Mutations in a nanobody designed against phosphomannomutase

The target is a eukaryotic phosphomannomutase, possibly one domain of it: MENHKRTLLLFDVDGTLTASRQNLVAFMGDEKLQSLINFALGYLSNLTLPCKRGTFVEFRNGMINFCPVGRSCSQAERQQFSDLDQKEHIREEMVKHLREKFTADGWEFSIGGQISIDAFPIGWDKRYCLQYLEKDFDTIHFFGDKVEKGGNDHEIYSDPRTIGHRVMNPPDTKKQVLELLSQNGITL

The starting binder is a nanobody (VHH) of 123 residues: QVQLQESGGGLVQAGGSLRLSCAASERTFRNGYMGWFRQAPGREREFLAQIYWIIGDTYYAESVKDRTTISRDNAKNTVYLEMNNLNADDTGIYFCAARRSSGEPSIEGYEYWGQGTQVTVSS

The predicted pose of the binder on its target:
């Protein structure tokens, strides 16, 4: 039995809390990956947009990113798609059809950023890392900014395995971390 | 301006088949749903079939599903309705309709309508 407590301070940096792409391949298998990717590519090939560029599918940390206009679009083309999407609900409709076809295969979908959709295994949101971290740490503090219901940090902020802290900006994060360290008898 | 144009109506013998076409004026109709409705004399407009253009998924009214096919042709920007084994109750005006988003296959959900084409089934 260890007499020392191990405390982790966990900060949300874009994509750092999700599984790696290698873990995604091992977990889902190539058959399920190809089934999803082929459906998404077929869907996008039939979708009419003012323009299409390149990079419609991209592996990221623990997820696959689908981008209807293509990630290589200009800022102006990105804004054009975003404006169209707000009016026509293109990504919402695509997510509905993706869910109908692939939830049974264990896929989850969310609308990511301005121009894309994220696909990842059910349970692989930001809480994914906790299954590994809880083995090594007695206490895990999570610091995030989008902690409200529906926000990217909500699930990990509210998880019983974390003590959640809402932060607004880097100075606020520093202030809260210093206060936490002081409360635990650590003087810098 | 006509955005949806039906064609292929006319007189058909009982037991025969119909094949209707609906030409869409803009490619953006291909991002949504296309449907067929009909209106018999003295009756309300009734849903027959719809297709989600992007993936080709179809949905049919229970009363006609055994004898009806909806399909699309991307190159011609056109949706088709085929119906077999016609009878006098199939007489009416057939309408093509379009909607951008998912929802119940009801008249209220469809935003764009063709002028309709008459189909008359003779005995």
């Amino acid at each position: 039995m260890e007499n020392h407590k191990r405390t982790l301070l966990l900060f949300d940096v874009d994509g750092t809390l999700t599984a790696s792409r290698q873990n995604l391949v091992a977990f889902m298998g190539d058959e399920k990956l190809q089934s999803l990717i082929n459906f998404a590519l077929g869907y996008l090939s039939n979708l009419t947009l003012p323009c299409k560029r390149g990079t419609f599918v991209e592996f990221r940390n623990g997820m696959i990113n689908f981008c209807p206009v293509g990630r290589s679009c200009s800022q102006a083309e990105r804004q054009q798609f975003s404006d169209l999407d707000q009016k026509e609900h293109i990504r919402e409709e695509m997510v509905k059809h993706l869910r109908e076809k692939f939830t049974a295969d264990g896929w989850e979908f969310s609308i990511g950023g301005q121009i894309s959709i994220d696909a990842f295994p059910i349970g692989w949101d930001k809480r994914y890392c906790l299954q590994y971290l809880e083995k090594d740490f007695d206490t895990i503090h999570f610091f995030g900014d989008k902690v409200e219901k529906g926000g990217n940090d909500h699930e990990i902020y509210s998880d019983p395995r974390t003590i959640g802290h809402r932060v607004m900006n880097p100075p606020d994060t520093k202030k809260q971390v210093l206060e936490l360290l002081s409360q635990n008898g650590i003087t810098l | 301006q006509v955005q949806l144009q039906e064609s292929g109506g006319g007189l058909v013998q009982a037991g025969g088949s119909l094949r209707l076409s609906c030409a869409a004026s803009e490619r953006t109709f291909r991002n949504g749903y296309m449907g067929w409705f009909r209106q018999a004399p003295g009756r309300e407009r009734e849903f027959l079939a719809q297709i989600y253009w992007i993936i080709g998924d179809t949905y049919y009214a229970e009363s006609v599903k055994d004898r009806t096919t909806i399909s699309r042709d991307n190159a011609k920007n056109t949706v088709y309705l085929e119906m077999n084994n016609l009878n006098a109750d199939d007489t009416g005006i057939y309408f093509c309709a379009a909607r951008r988003s998912s929802g119940e296959p009801s008249i209220e959900g469809y935003e764009y309508w063709g002028q309709g084409t008459q189909v008359t089934v003779s005995s």

Residues are numbered sequentially along each chain, not by an antibody scheme. All structures and binding effects described here are inferred by computation, and none is observed in an experiment.

The site is mostly helical. Target F39, Y43 and H97 form an aromatic patch, flanked by a loop carrying N46, L47 and T48 and by charged residues such as E93, K96 and K101. The binder meets the loop mainly through CDR1, covers the patch with CDR2 and reaches target E93 and K96 with CDR3. Each variant is compared with the parent sequence, meaning the best design up to that point.

The first variant changes R to V at position 30, in CDR1, where the arginine only grazes target N46 and T48. The modelled interaction gets weaker, and the mutation is dropped. Binder V30 has no lasting contact, although binder I54 now rests against target N46. The contacts do not explain the loss.

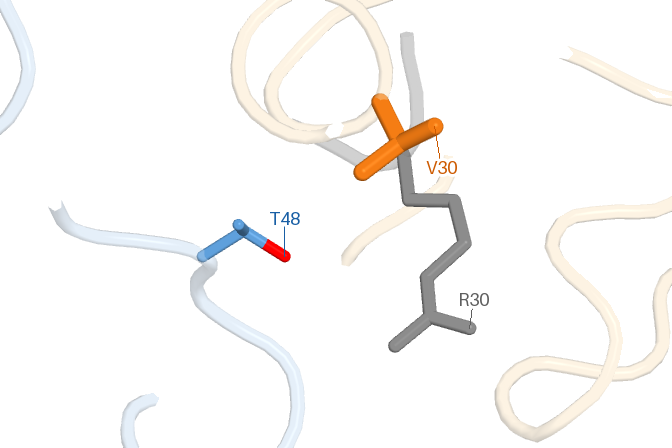
R to V at position 30 beside target T48, with the old side chain in gray, the new one in orange and target residues in blue. These views use one predicted model apiece and draw its polar contacts as dashes; some don't hold up in repeat predictions, and the text doesn't count them.

In CDR2, Y to F at position 52 alters a tyrosine that hydrogen-bonds to target Y43 and lies against Y43, E93 and H97. Predicted binding is about the same, so the parent sequence stays. Phenylalanine keeps the packing without the hydrogen bond, which suggests that the ring matters more than the hydroxyl.

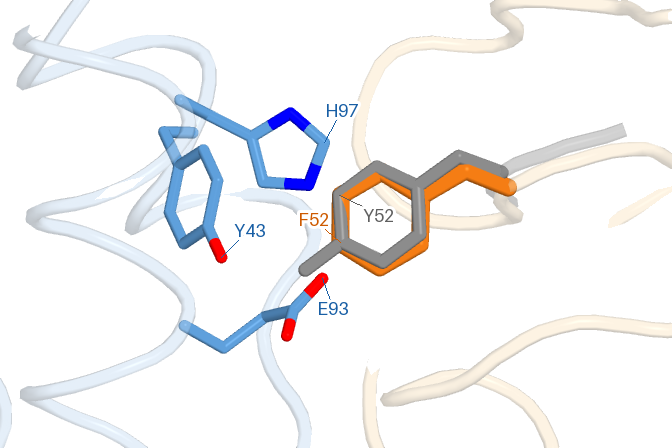
Y to F at position 52, with target Y43, E93 and H97.

Y to R at position 52 replaces the same ring, seated on target Y43, E93 and H97, with a long cation. This variant is expected to be a far weaker binder. It cannot be placed on the target with confidence, so its contacts are unknown. A flexible, charged chain probably cannot stand in for a flat ring.

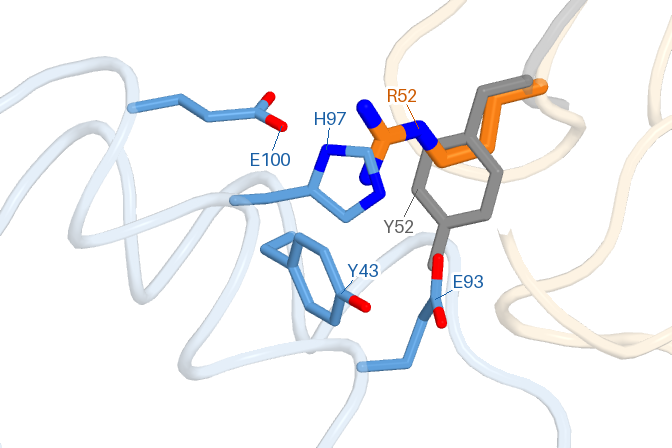
Y to R at position 52, overlaid on the earlier design's pose, with target Y43, E93, H97 and E100.

Binder I54 sits against target Y43 and L47, and its backbone hydrogen-bonds to target N46. Changing I to R at position 54 is predicted to destabilize the complex greatly. No reliable binding arrangement emerges, plausibly because a charge is costly to bury on this nonpolar surface.

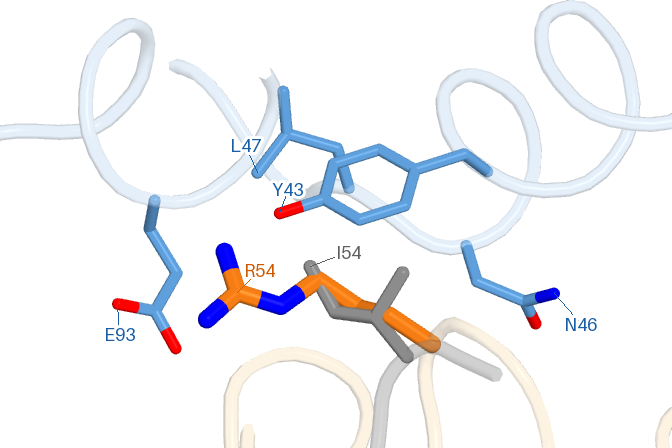
I to R at position 54, with target Y43, N46, L47 and E93.

R to L at position 30 returns to the arginine that brushes target N46 and T48. The result is expected to be a weaker binder. Like valine, leucine finds no stable partner, while binder I54 gains packing against target N46. Both hydrophobic replacements fare poorly, so the arginine may help through its charge or polarity in a way the contacts do not show.

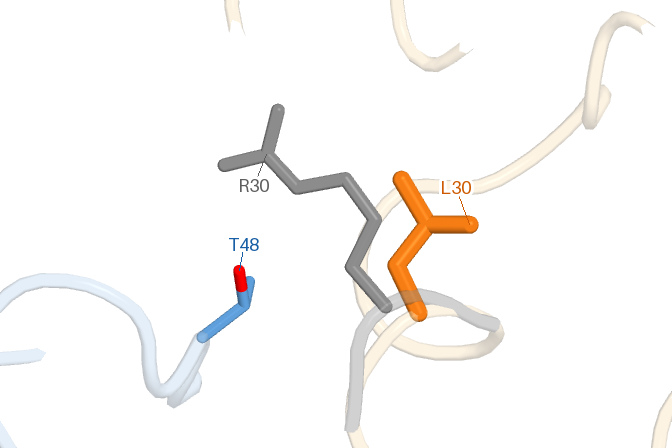
R to L at position 30, near target T48.

With I to P at position 54, proline takes the place of the isoleucine that touches target Y43 and L47 and bonds to N46. The modelled interaction weakens. Proline keeps those contacts and binder R27 adds a backbone hydrogen bond to target T48, but target E93 loses its hydrogen bond from binder Y33 and its packing with binder Y52. The rigid residue may shift its neighbours.

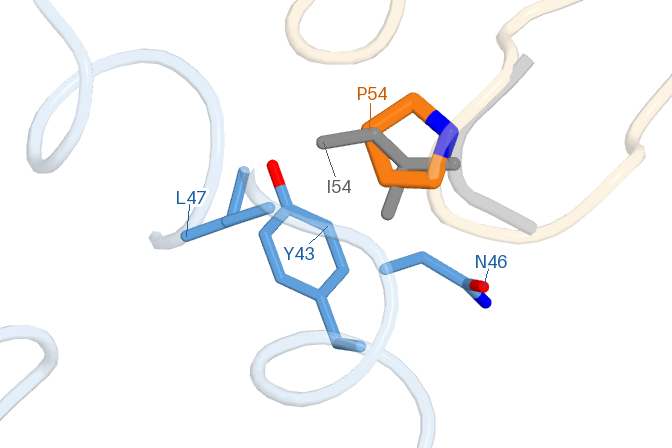
I to P at position 54, with target Y43, N46 and L47.

In CDR3, S to R at position 101 replaces a serine that scarcely reaches target E93. The mutation is predicted to stabilize the complex, and this variant becomes the parent sequence. Binder R101 forms salt bridges with target E92 and E93, and both lies against and hydrogen-bonds to target H89. A long cation reaching the acidic pair seems to outweigh the nearby positive charge of target K96 and the loss of packing between binder Y52 and target E93.

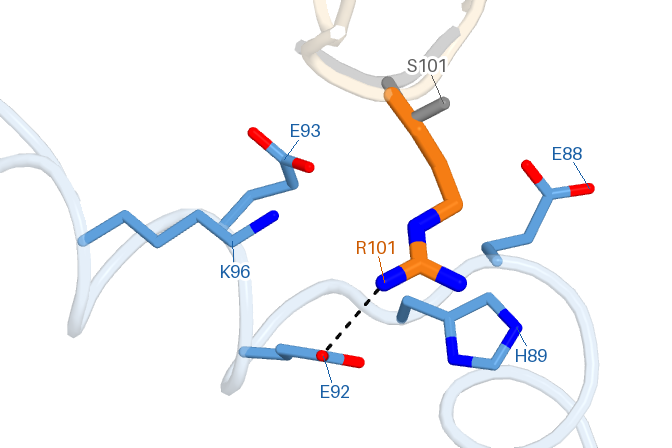
S to R at position 101, with target E88, H89, E92, E93 and K96.

I to L at position 55 swaps isomers at a CDR2 residue nestled against target F39, Y43 and H97. The modelled interaction is essentially unchanged, and isoleucine is retained. Leucine touches the same residues, while binder I54 picks up target N46 and binder D57 is no longer near the like charge of target E100. The patch appears to accept either branching pattern.

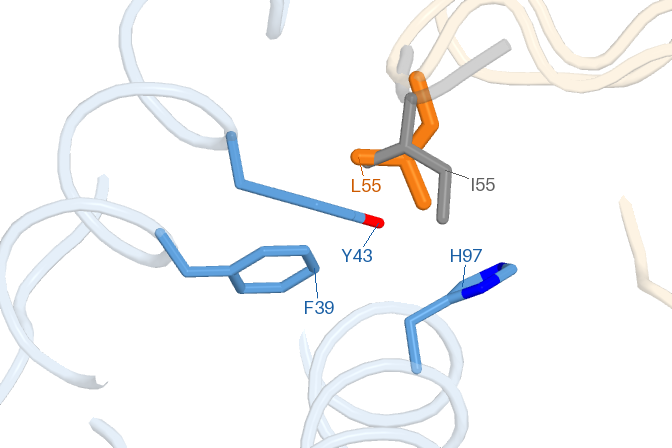
I to L at position 55, with target F39, Y43 and H97.

Y to H at position 52 exchanges the tyrosine, now resting on target Y43 and H97 and bonded to Y43, for another aromatic residue. The modelled interaction gets much weaker. The binder has no dependable placement, suggesting that a smaller, more polar ring is not enough here.

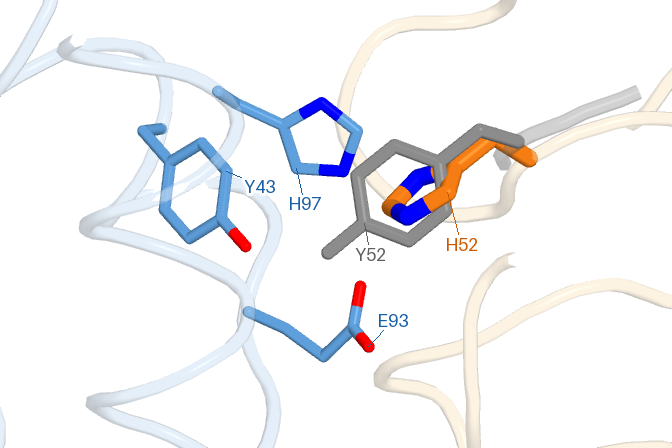
Y to H at position 52, with target Y43, E93 and H97.

R to A at position 101 trims the arginine that engages target H89, E92 and E93. A weaker binder is expected, so arginine stays. Alanine merely touches target E93. Binder S102 also loses its hydrogen bonding to that residue, as does binder Y33 to target H97. The arginine likely contributes its own salt bridges and may steady nearby contacts too.

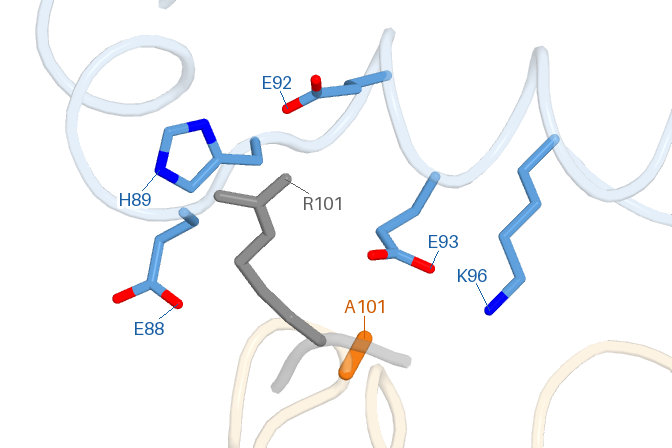
R to A at position 101, with target E88, H89, E92, E93 and K96.

I to G at position 55 removes the side chain that covers target F39, Y43 and H97. This is predicted to destabilize the complex severely. Glycine holds no lasting contact, binder R27 stops packing against target T48, and binder I54 loses its backbone bond to target N46. Lost hydrophobic burial and a looser loop could both contribute.

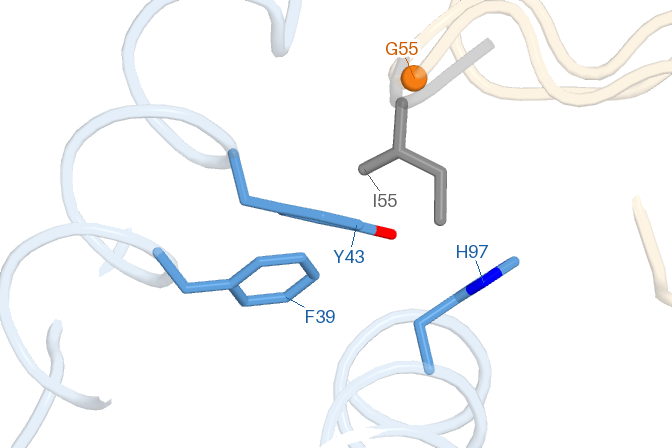
I to G at position 55, with target F39, Y43 and H97.

I to A at position 55 leaves a methyl group where isoleucine meets the same aromatic patch. The variant is expected to be a much weaker binder. Alanine also fails to keep hold of the target, and no contacts are lost elsewhere. Missing bulk therefore looks sufficient to explain the drop, without glycine's flexibility.

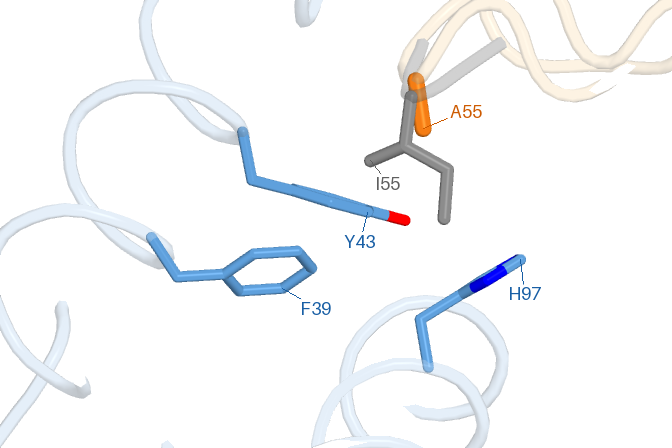
I to A at position 55, with target F39, Y43 and H97.

Y to D at position 52 puts a short acid in place of the ring on target Y43 and H97. The modelled interaction becomes far weaker, and no trustworthy bound structure results. Aspartate presumably offers little packing surface and is costly to strip of water.

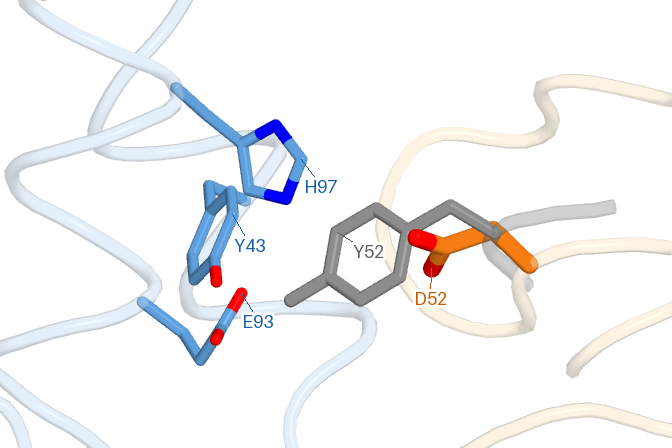
Y to D at position 52, with target Y43, E93 and H97.

Y to R at position 52 comes up again, removing the tyrosine from target Y43 and H97 in a parent sequence that now carries R101. Once more it is predicted to destabilize the complex greatly, and the binder's placement is uncertain. The CDR3 salt bridges apparently cannot make up for the ring.

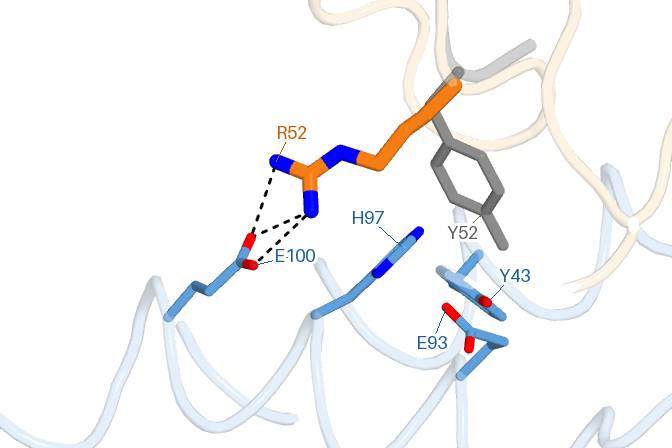
Y to R at position 52, with target Y43, E93, H97 and E100.

In CDR1, Y to E at position 33 replaces a tyrosine that hydrogen-bonds to target E93 and H97. The modelled interaction gets stronger, and the mutation joins R101 in the parent sequence. Binder E33 itself makes no persistent contact with the target. However, binder R101 now lies against target E93 and away from target K96, and binder S102 gains hydrogen bonds to target H97 and, through the backbone, K96. The benefit seems indirect, perhaps because removing the ring lets CDR3 settle against the helix.

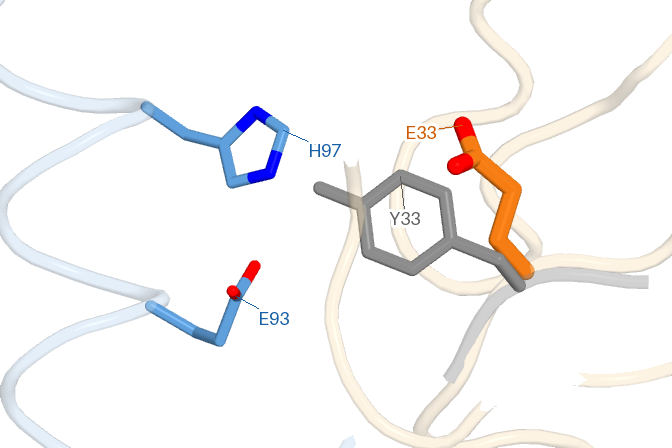
Y to E at position 33, with target E93 and H97.

S to N at position 102 enlarges the CDR3 serine that hydrogen-bonds to target E93, K96 and H97. A far weaker binder is expected, and serine is kept. Asparagine bonds to target E93 and H97 and leans on E93, but the backbone bonds and the link to target K96 disappear, as does the salt bridge from binder D57 to target K101. The larger side chain may hold the loop off the surface.

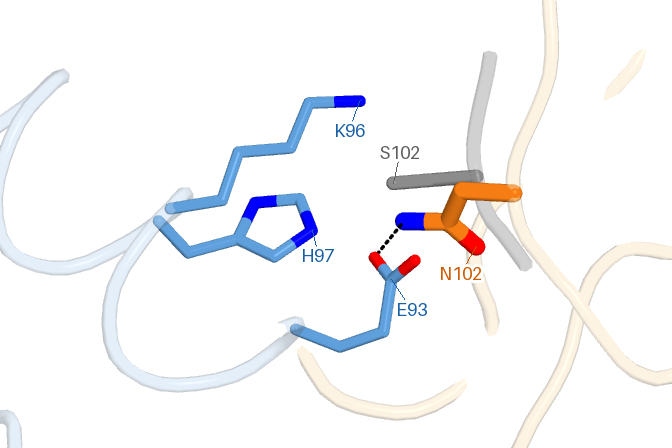
S to N at position 102, with target E93, K96 and H97.

I to F at position 55 sets a ring where isoleucine contacts target F39, Y43 and H97. The modelled interaction weakens sharply. Phenylalanine reaches target F39 and Y43 but not H97, which gains a hydrogen bond with binder Y52. Binder R27 loses its hydrogen bond to target T48, binder D57 its salt bridge to target K101, and binder R101 its packing with target E93. Such scattered losses suggest that the ring fits poorly and displaces the binder.

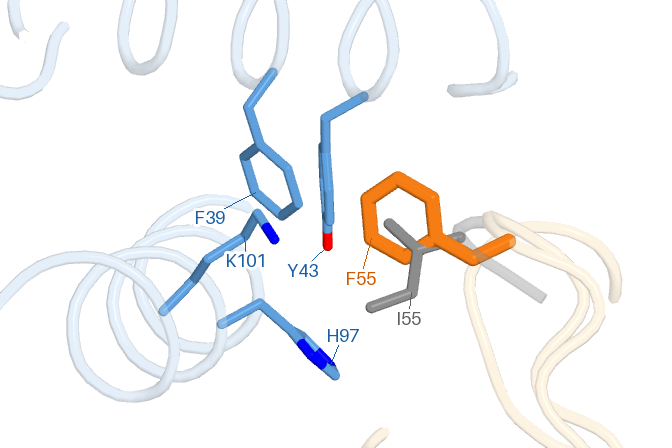
I to F at position 55, with target F39, Y43, H97 and K101.

The best design overall carries Y to E at position 33 and S to R at position 101: QVQLQESGGGLVQAGGSLRLSCAASERTFRNGEMGWFRQAPGREREFLAQIYWIIGDTYYAESVKDRTTISRDNAKNTVYLEMNNLNADDTGIYFCAARRRSGEPSIEGYEYWGQGTQVTVSS

It is expected to be a stronger binder than the starting nanobody, and its interface is predicted with moderate confidence.

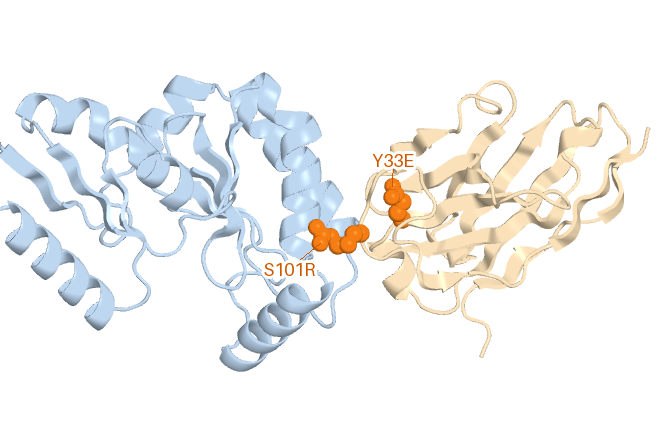
The final complex, with the target in pale blue, the binder in pale orange and the side chains that differ from the start as orange spheres.

On the target's aromatic patch, the predictions favor a closely fitted, largely hydrophobic CDR2. That means tyrosine or phenylalanine at binder position 52, isoleucine at 54, and isoleucine or leucine at 55. In CDR3 they favor arginine at 101, facing target E92 and E93, and a small serine at 102 to hydrogen-bond along the helix. With that arginine present, glutamate is preferred to tyrosine at binder position 33. Binder R27 and N31 on the target loop, binder D57 opposite target K101 and binder R100 opposite target E88 complete the modelled interface, though no variant tests them.

The predictions disfavor histidine at binder position 52, charged residues at 52, arginine or proline at 54, a tiny side chain or phenylalanine at 55, alanine at 101 and asparagine at 102. They also disfavor valine or leucine in place of binder R30, despite its slight contact with the target.